# Mutating a minibinder against an EthD domain-containing protein

The target is an EthD domain-containing protein from Rhodobacterales, possibly one domain of the full protein. Its site is a largely hydrophobic β-strand surface bordered by loops and polar residues.

Target sequence: MGSERQDVKRTSFLAAKDGIERDDFIAYWTGIHAPIAAKLPGLVHYSISILDGAQALRSPGGREVIGFATLGFASDADVGPAVGSPEGAAAARDLENFAEEVLRFEVQDTVLID

Starting binder, 69 residues: SKLQELKDMLDFMKQILQYFKKNNMNEKTRELLKASRKEAKELLKNADDEQKKAIKDFQKYLDEFEKSL

Predicted starting complex, target first:
């Protein structure tokens, strides 16, 4: 019924901080961090993908990249208010408890199948 | 060095593209390919001669990678 939607997606690749084992990292990320990040205002998509450890990707610093998360917003104008919100600040603070962000990228997508 | 840091990050982006392709993650592949092209253009704006060569080699890689999809 509605018009074709243009989403902004932010994808972040994460490695564990020193001293955090892979299984503990995944449990914290999905169990503690994700509920905090899911509260971002304007969020229309949120997914976490855990990479198969047998096909490990290595950051430039040699750390295992454990996975990536994708946050989606309905428009570019929604990103700043979400990141700058109290919820955005809480998510950013919590990220520092367990993760190193290795790479982040953003795209604008035409959503063809939803 | 800054040049080596640039090369290492470009190589990491290549690794991710190959991983997504190998695992049939077509939406993520296209997303990263688009983001990679945008980033390469931004990086060229302030690149010195050695950095420009690395970035242009990366752009050529992206062109060949896209043909392989």
């Amino acid at each position: 019924m509605g018009s074709e939607r243009q989403d902004v997606k932010r994808t972040s690749f994460l490695a564990a901080k020193d001293g955090i084992e892979r299984d503990d990292f995944i449990a914290y990320w999905t169990g503690i961090h994700a509920p905090i990040a899911a509260k971002l205002p304007g969020l229309v998509h949120y997914s976490i993908s855990i990479l198969d450890g047998a096909q490990a990707l290595r950051s430039p610093g040699g750390r295992e990249v454990i996975g990536f998360a994708t946050l989606g917003f309905a428009s570019d104008a929604d990103v700043g208010p979400a990141v700058g919100s109290p919820e955005g600040a809480a998510a950013a603070r919590d990220l520092e408890n367990f993760a190193e962000e290795v790479l982040r990228f953003e795209v604008q997508d035409t959503v063809l199948i939803d | 060095s800054k040049l080596q840091e640039l090369k290492d990050m470009l190589d990491f982006m290549k690794q991710i593209l190959q991983y997504f392709k190998k695992n049939n993650m077509n939406e993520k592949t296209r997303e990263l390919l688009k983001a990679s092209r945008k980033e390469a253009k931004e990086l060229l704006k302030n690149a010195d001669d050695e950095q420009k060569k690395a970035i242009k080699d990366f752009q050529k890689y992206l062109d060949e990678f896209e043909k392989s999809l």

Every structure here is computed, and each effect on binding comes from a calculated assessment of the interface, not an experiment. Target residues are always marked as such; all others belong to the binder. Each mutant is compared with its parent sequence, the best design so far.

## Methionine in place of Lys34

Problem: Lys34, on helix 2, hydrogen-bonds to the backbone of target Gln108. Gain, loss or no change from methionine?

Solution: A predicted gain, and the mutation is kept. Met34 rests against target Val107, and Lys28 gains a hydrogen bond to target Thr11. A nonpolar chain probably suits the neighboring valine.

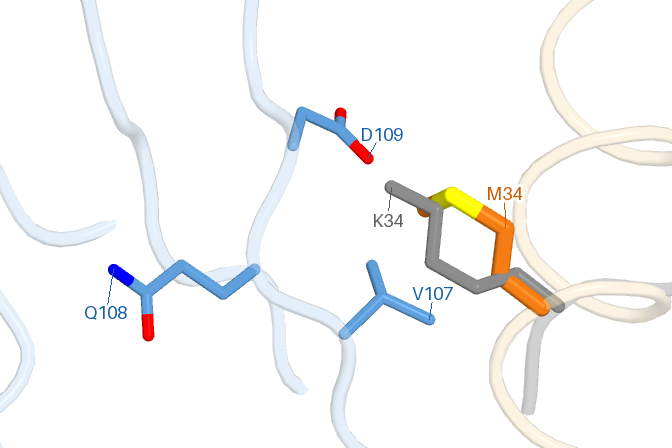
Methionine (orange) in place of Lys34 (gray), with target Val107, Gln108 and Asp109 (blue). Throughout, dashed lines are the polar contacts of just the one model drawn; only those that persist from model to model count as bonds in the text.

## Tyrosine in place of Glu31

Problem: Glu31 forms a salt bridge with target Lys9 and touches target Val107, but lies near the like-charged target Asp109. Is a tyrosine mutant worth synthesizing for tighter binding?

Solution: No, it is predicted to bind worse. Tyr31 hydrogen-bonds to target Thr11 and touches target Phe105 and Val107. Losing the salt bridge and Lys28's hydrogen bonds may outweigh this.

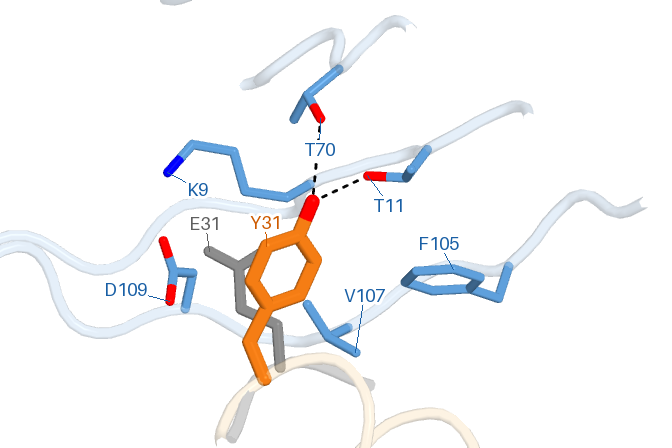
Tyrosine in place of Glu31, with target Lys9, Thr11, Phe105 and Val107.

## Tyrosine in place of Phe20, histidine in place of Leu32

Problem: Phe20 contacts target Phe13 and Phe68, while Leu32 meets target Phe105. Do tyrosine and histidine, respectively, damage the interface?

Solution: Yes, predicted binding suffers greatly, and no reliable complex emerges. Burying polar groups among phenylalanines may be costly, though either mutation could be responsible.

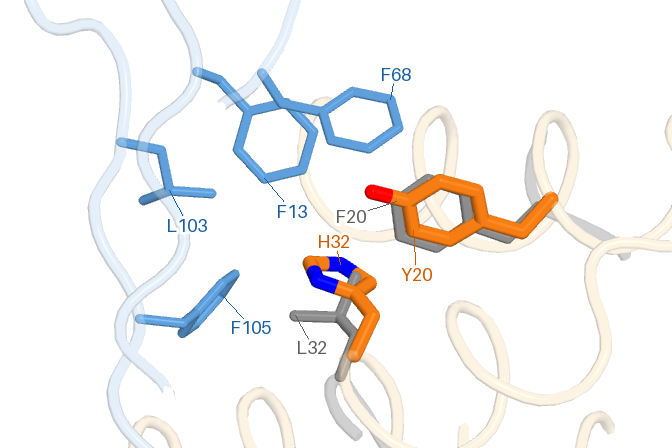
Tyrosine in place of Phe20 and histidine in place of Leu32, with target Phe13, Phe68 and Phe105.

## Tyrosine in place of Ile16

Problem: Ile16, on helix 1, lies against target Phe13 and Leu57. True or false: the tyrosine mutant binds less tightly than the parent sequence.

Solution: True, as modelled. Tyr16 keeps both partners and adds target Phe105, but Phe12 leaves target Ser59 and Pro60. The larger ring may disturb neighboring packing.

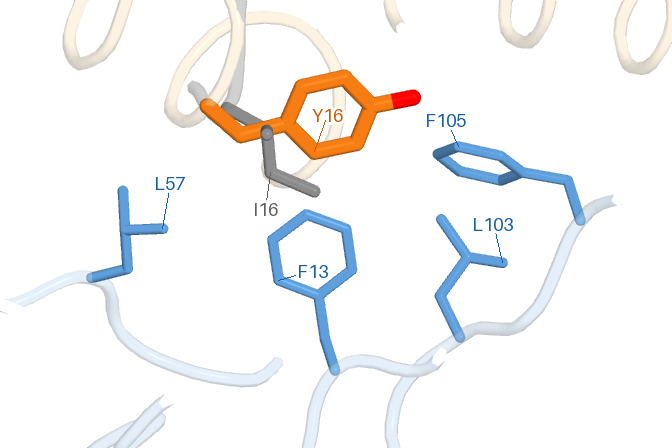
Tyrosine in place of Ile16, with target Phe13, Leu57 and Phe105.

## Methionine in place of Ala35

Problem: Ala35, on helix 2, touches target Phe105. What does methionine do to affinity?

Solution: It lowers predicted affinity. Met35 meets the same ring, while Lys28 loses its bond to target Thr11. Space here is probably limited.

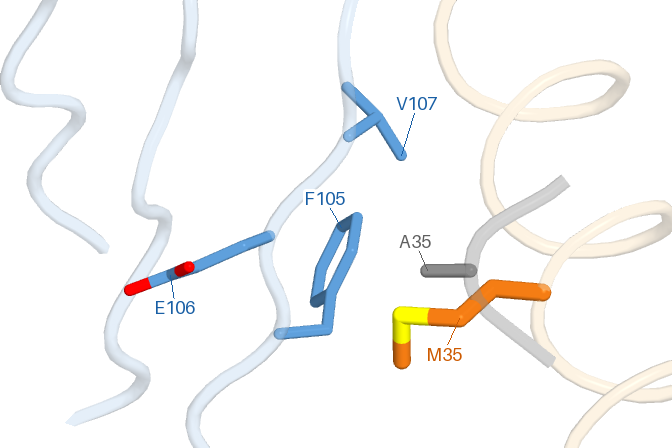
Methionine in place of Ala35, with target Phe105, Glu106 and Val107.

## Glutamine in place of Tyr19

Problem: Tyr19, on helix 1, leans on target Leu51 and Gln55. Gain, loss or no change from glutamine?

Solution: A large predicted loss, with no dependable placement of the binder. Glutamine may be too polar to cover target Leu51.

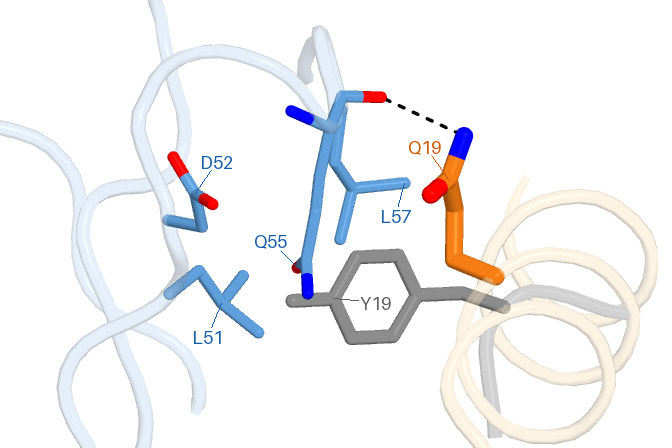
Glutamine in place of Tyr19, with target Leu51 and Gln55.

## Leucine in place of Asp8

Problem: Asp8, early in helix 1, grazes target Pro60. Is the leucine mutant worth making for tighter binding?

Solution: Probably not; predicted binding is about the same, so Asp8 stays. Leu8 also only brushes the proline, probably burying little surface. Elsewhere, Lys22 replaces Asn23 in hydrogen-bonding to target Gln55.

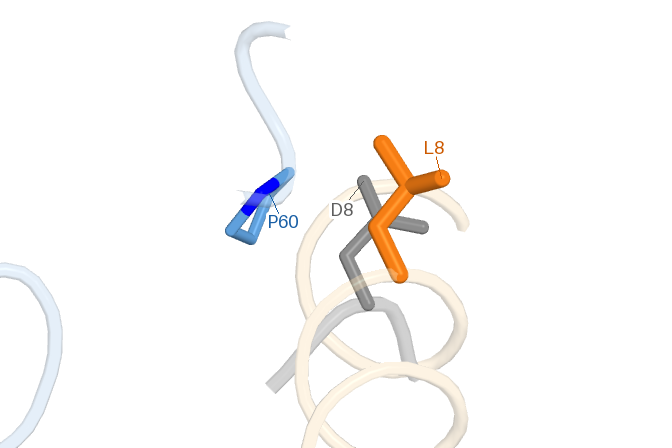
Leucine in place of Asp8, with target Pro60.

## Threonine in place of Tyr19

Problem: Does threonine in place of Tyr19, which contacts target Leu51 and Gln55, damage the interface?

Solution: Yes, computed binding suffers badly, and the binder's position becomes uncertain. Short, polar threonine probably offers too little hydrophobic surface, and its β-branch suits helices poorly.

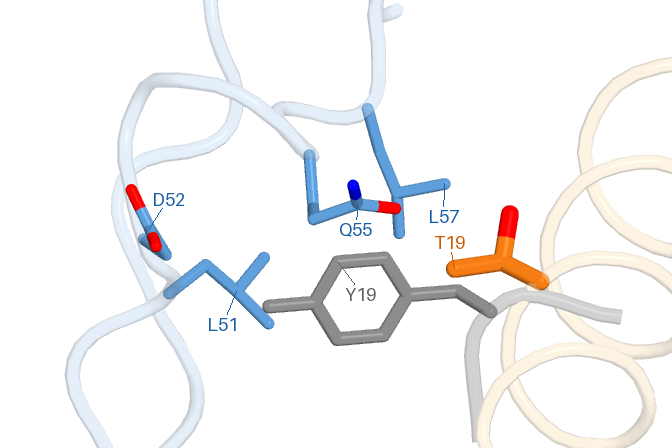
Threonine in place of Tyr19, with target Leu51 and Gln55.

## Leucine in place of Tyr19, alanine in place of Leu32

Problem: Tyr19 meets target Leu51 and Gln55, and Leu32 meets target Phe105. True or false: leucine and alanine, respectively, weaken binding.

Solution: False; predicted binding tightens, and both are kept. Each retains its predecessor's partners, although Met34 leaves target Val107. Leucine may preserve hydrophobic cover while alanine eases crowding, but their contributions cannot be separated.

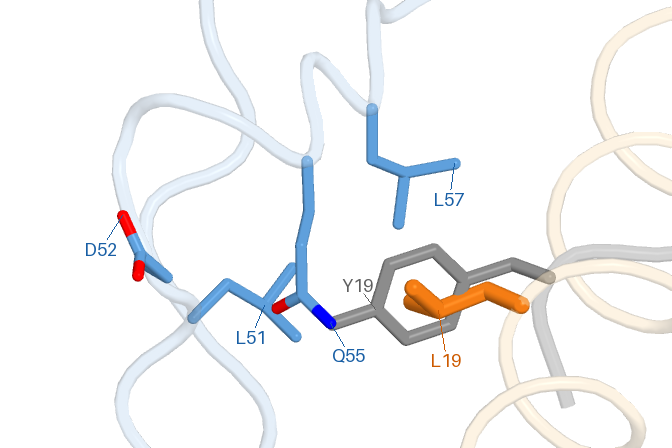
Leucine in place of Tyr19, with target Leu51 and Gln55.

## Isoleucine in place of Ala35

Problem: Ala35 sits against target Phe105. What does isoleucine do to affinity?

Solution: Predicted affinity falls sharply, and no trustworthy complex results. As with methionine, extra bulk probably keeps helix 2 from settling against the strand.

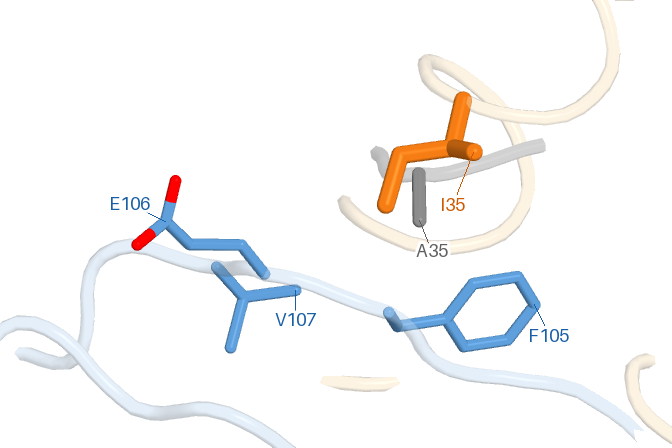
Isoleucine in place of Ala35, with target Phe105, Glu106 and Val107.

## Tryptophan in place of Glu31

Problem: Glu31 pairs with target Lys9 and touches target Val107. Gain, loss or no change from tryptophan?

Solution: A predicted loss. Trp31 contacts target Lys9, Thr70, Val107 and Asp109, hydrogen-bonding to the last. Broader contact again seems a poor exchange for the salt bridge.

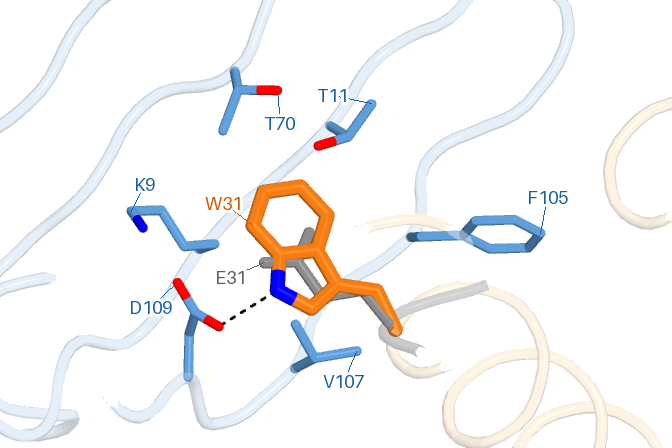
Tryptophan in place of Glu31, with target Lys9, Thr70, Val107 and Asp109.

## Tyrosine in place of Leu43

Problem: Leu43, on helix 2, has no lasting contact with the target. Is the tyrosine mutant worth synthesizing for tighter binding?

Solution: Likely yes; predicted binding improves, and Tyr43 joins the parent sequence. It makes no steady contact either, so the contacts do not explain the gain.

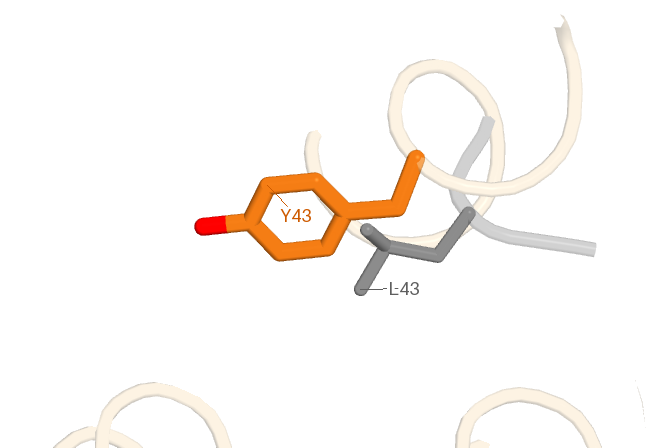
Tyrosine in place of Leu43, with no target residue near enough to draw.

## Histidine in place of Asn23

Problem: Asn23, on helix 1, hydrogen-bonds to target Gln55. Does histidine harm the interface?

Solution: Yes, binding is expected to suffer. His23 keeps the hydrogen bond and also packs against that glutamine, leaving the loss unexplained.

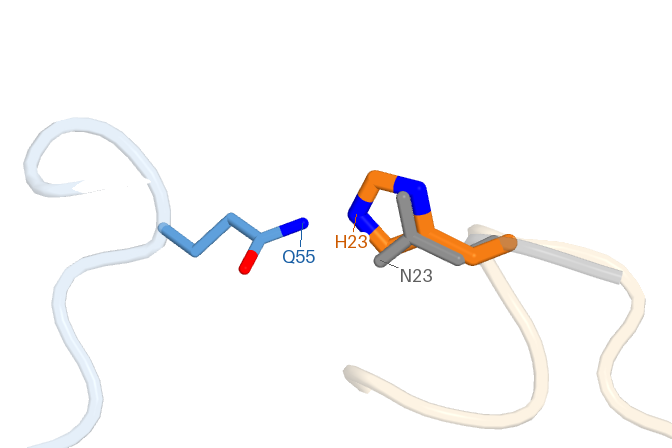
Histidine in place of Asn23, with target Gln55.

## Methionine in place of both Ala32 and Ala35

Problem: Both alanines touch target Phe105. True or false: the double methionine mutant binds less tightly than the parent sequence.

Solution: True, by a wide predicted margin. Both methionines still reach the ring, so crowding is plausible. Met35 was already unfavorable alone; Met32's share is unknown.

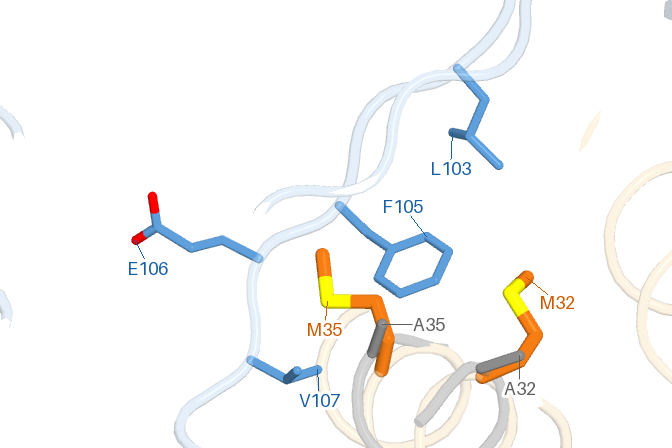
Methionine in place of both Ala32 and Ala35, with target Leu103, Phe105 and Val107.

## Glutamine in place of Asp8, valine in place of Gln15

Problem: Asp8 contacts target Pro60. Gln15 touches target Leu57 and hydrogen-bonds to the backbone of target Arg58. What do glutamine and valine, respectively, do to affinity?

Solution: They lower predicted affinity greatly, leaving no convincing bound arrangement. Valine's side chain cannot form that hydrogen bond, a possible cause, though neither mutation is tested alone.

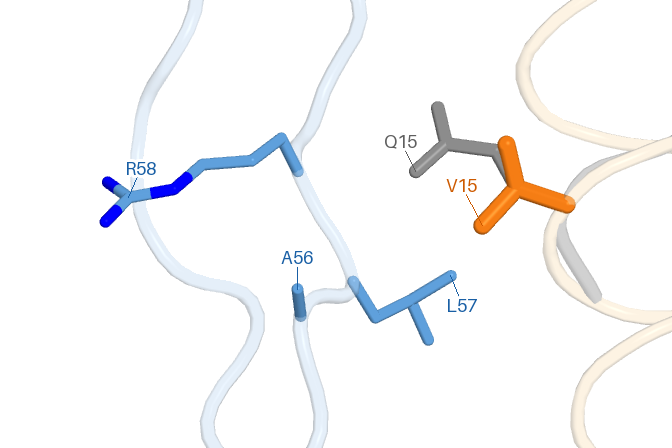
Valine in place of Gln15, overlaid on the earlier design's pose, with target Ala56, Leu57 and Arg58.

## Serine in place of Asp8

Problem: Asp8 rests on target Pro60. Gain, loss or no change from serine?

Solution: Essentially no predicted change, and the parent sequence stands. Ser8 keeps the contact, suggesting that charge matters little here.

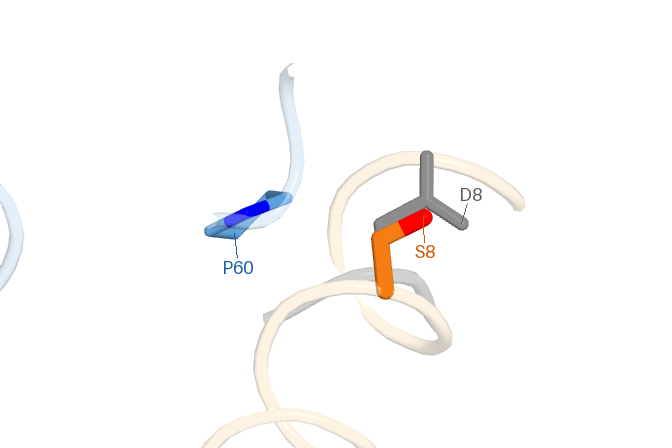
Serine in place of Asp8, with target Pro60.

## Valine in place of Phe20

Problem: Phe20, on helix 1, nestles against target Phe13 and Phe68. Is the valine mutant worth making for tighter binding?

Solution: No, it is predicted to bind far worse. Val20 makes no steady target contact. Although hydrophobic, it is probably too short to reach the rings.

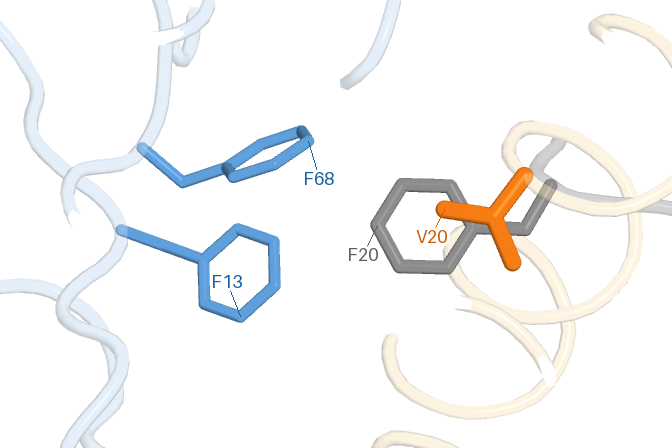
Valine in place of Phe20, with target Phe13 and Phe68.

## Leucine in place of Asn23

Problem: Asn23 hydrogen-bonds to target Gln55. Does leucine damage the interface?

Solution: Yes, modelled binding weakens. Leu23 only skims the glutamine and cannot hydrogen-bond to it. Taken with histidine's result, this suggests that a compact polar group fits best.

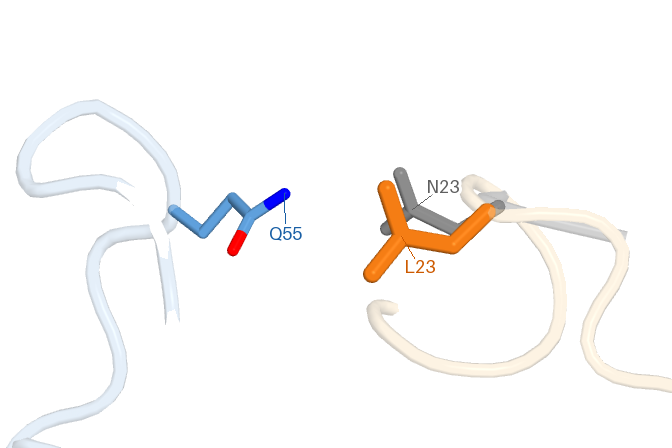
Leucine in place of Asn23, with target Gln55.

## Phenylalanine in place of Ser36

Problem: Ser36, on helix 2, scarcely reaches target Phe105. True or false: the phenylalanine mutant binds less tightly than the parent sequence.

Solution: False; it is predicted to bind more tightly and is kept. Phe36 covers target Leu103 and Phe105, which probably outweighs the loss of Lys28's bond to target Thr11.

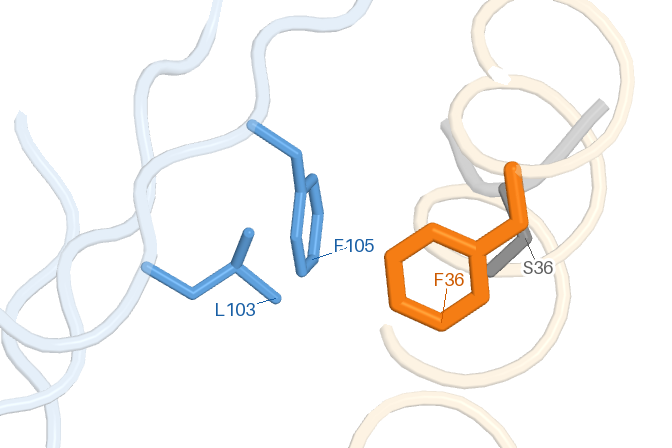
Phenylalanine in place of Ser36, with target Leu103 and Phe105.

## The resulting design

The best design carries Leu19, Ala32, Met34, Phe36 and Tyr43. It is predicted to bind far better than the starting binder, through a confidently modelled interface.

Final sequence: SKLQELKDMLDFMKQILQLFKKNNMNEKTREALMAFRKEAKEYLKNADDEQKKAIKDFQKYLDEFEKSL

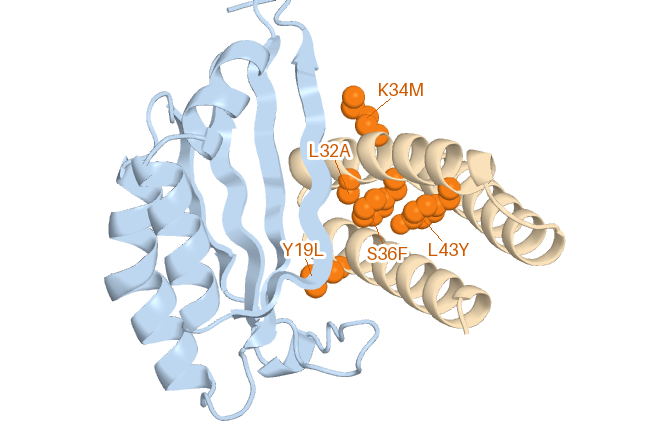
The final complex, with the target pale blue, the binder pale orange and the mutated side chains as orange spheres.

## What this target wants

On helix 1, the predictions favor a hydrophobic face: Phe12 along the target loop from Leu57 to Pro60, Ile16 against target Phe13, leucine at position 19 over target Leu51, and Phe20 reaching target Phe13 and Phe68. Gln15 and Asn23 add hydrogen bonds to the target's Arg58 backbone and Gln55.

On helix 2, they favor small residues at positions 32 and 35 over target Phe105, a nonpolar chain at 34 beside target Val107, and phenylalanine at 36. Glu31 pairs with target Lys9, Arg30 pairs with target Asp109, and Lys28 hydrogen-bonds to target Thr70. Tyr43 helps for unclear reasons.

Position 8 appears to tolerate leucine or serine. The predictions disfavor polar replacements at 19, a short side chain at 20, tyrosine at 16, aromatics at 31, histidine or leucine at 23, and added bulk at 35.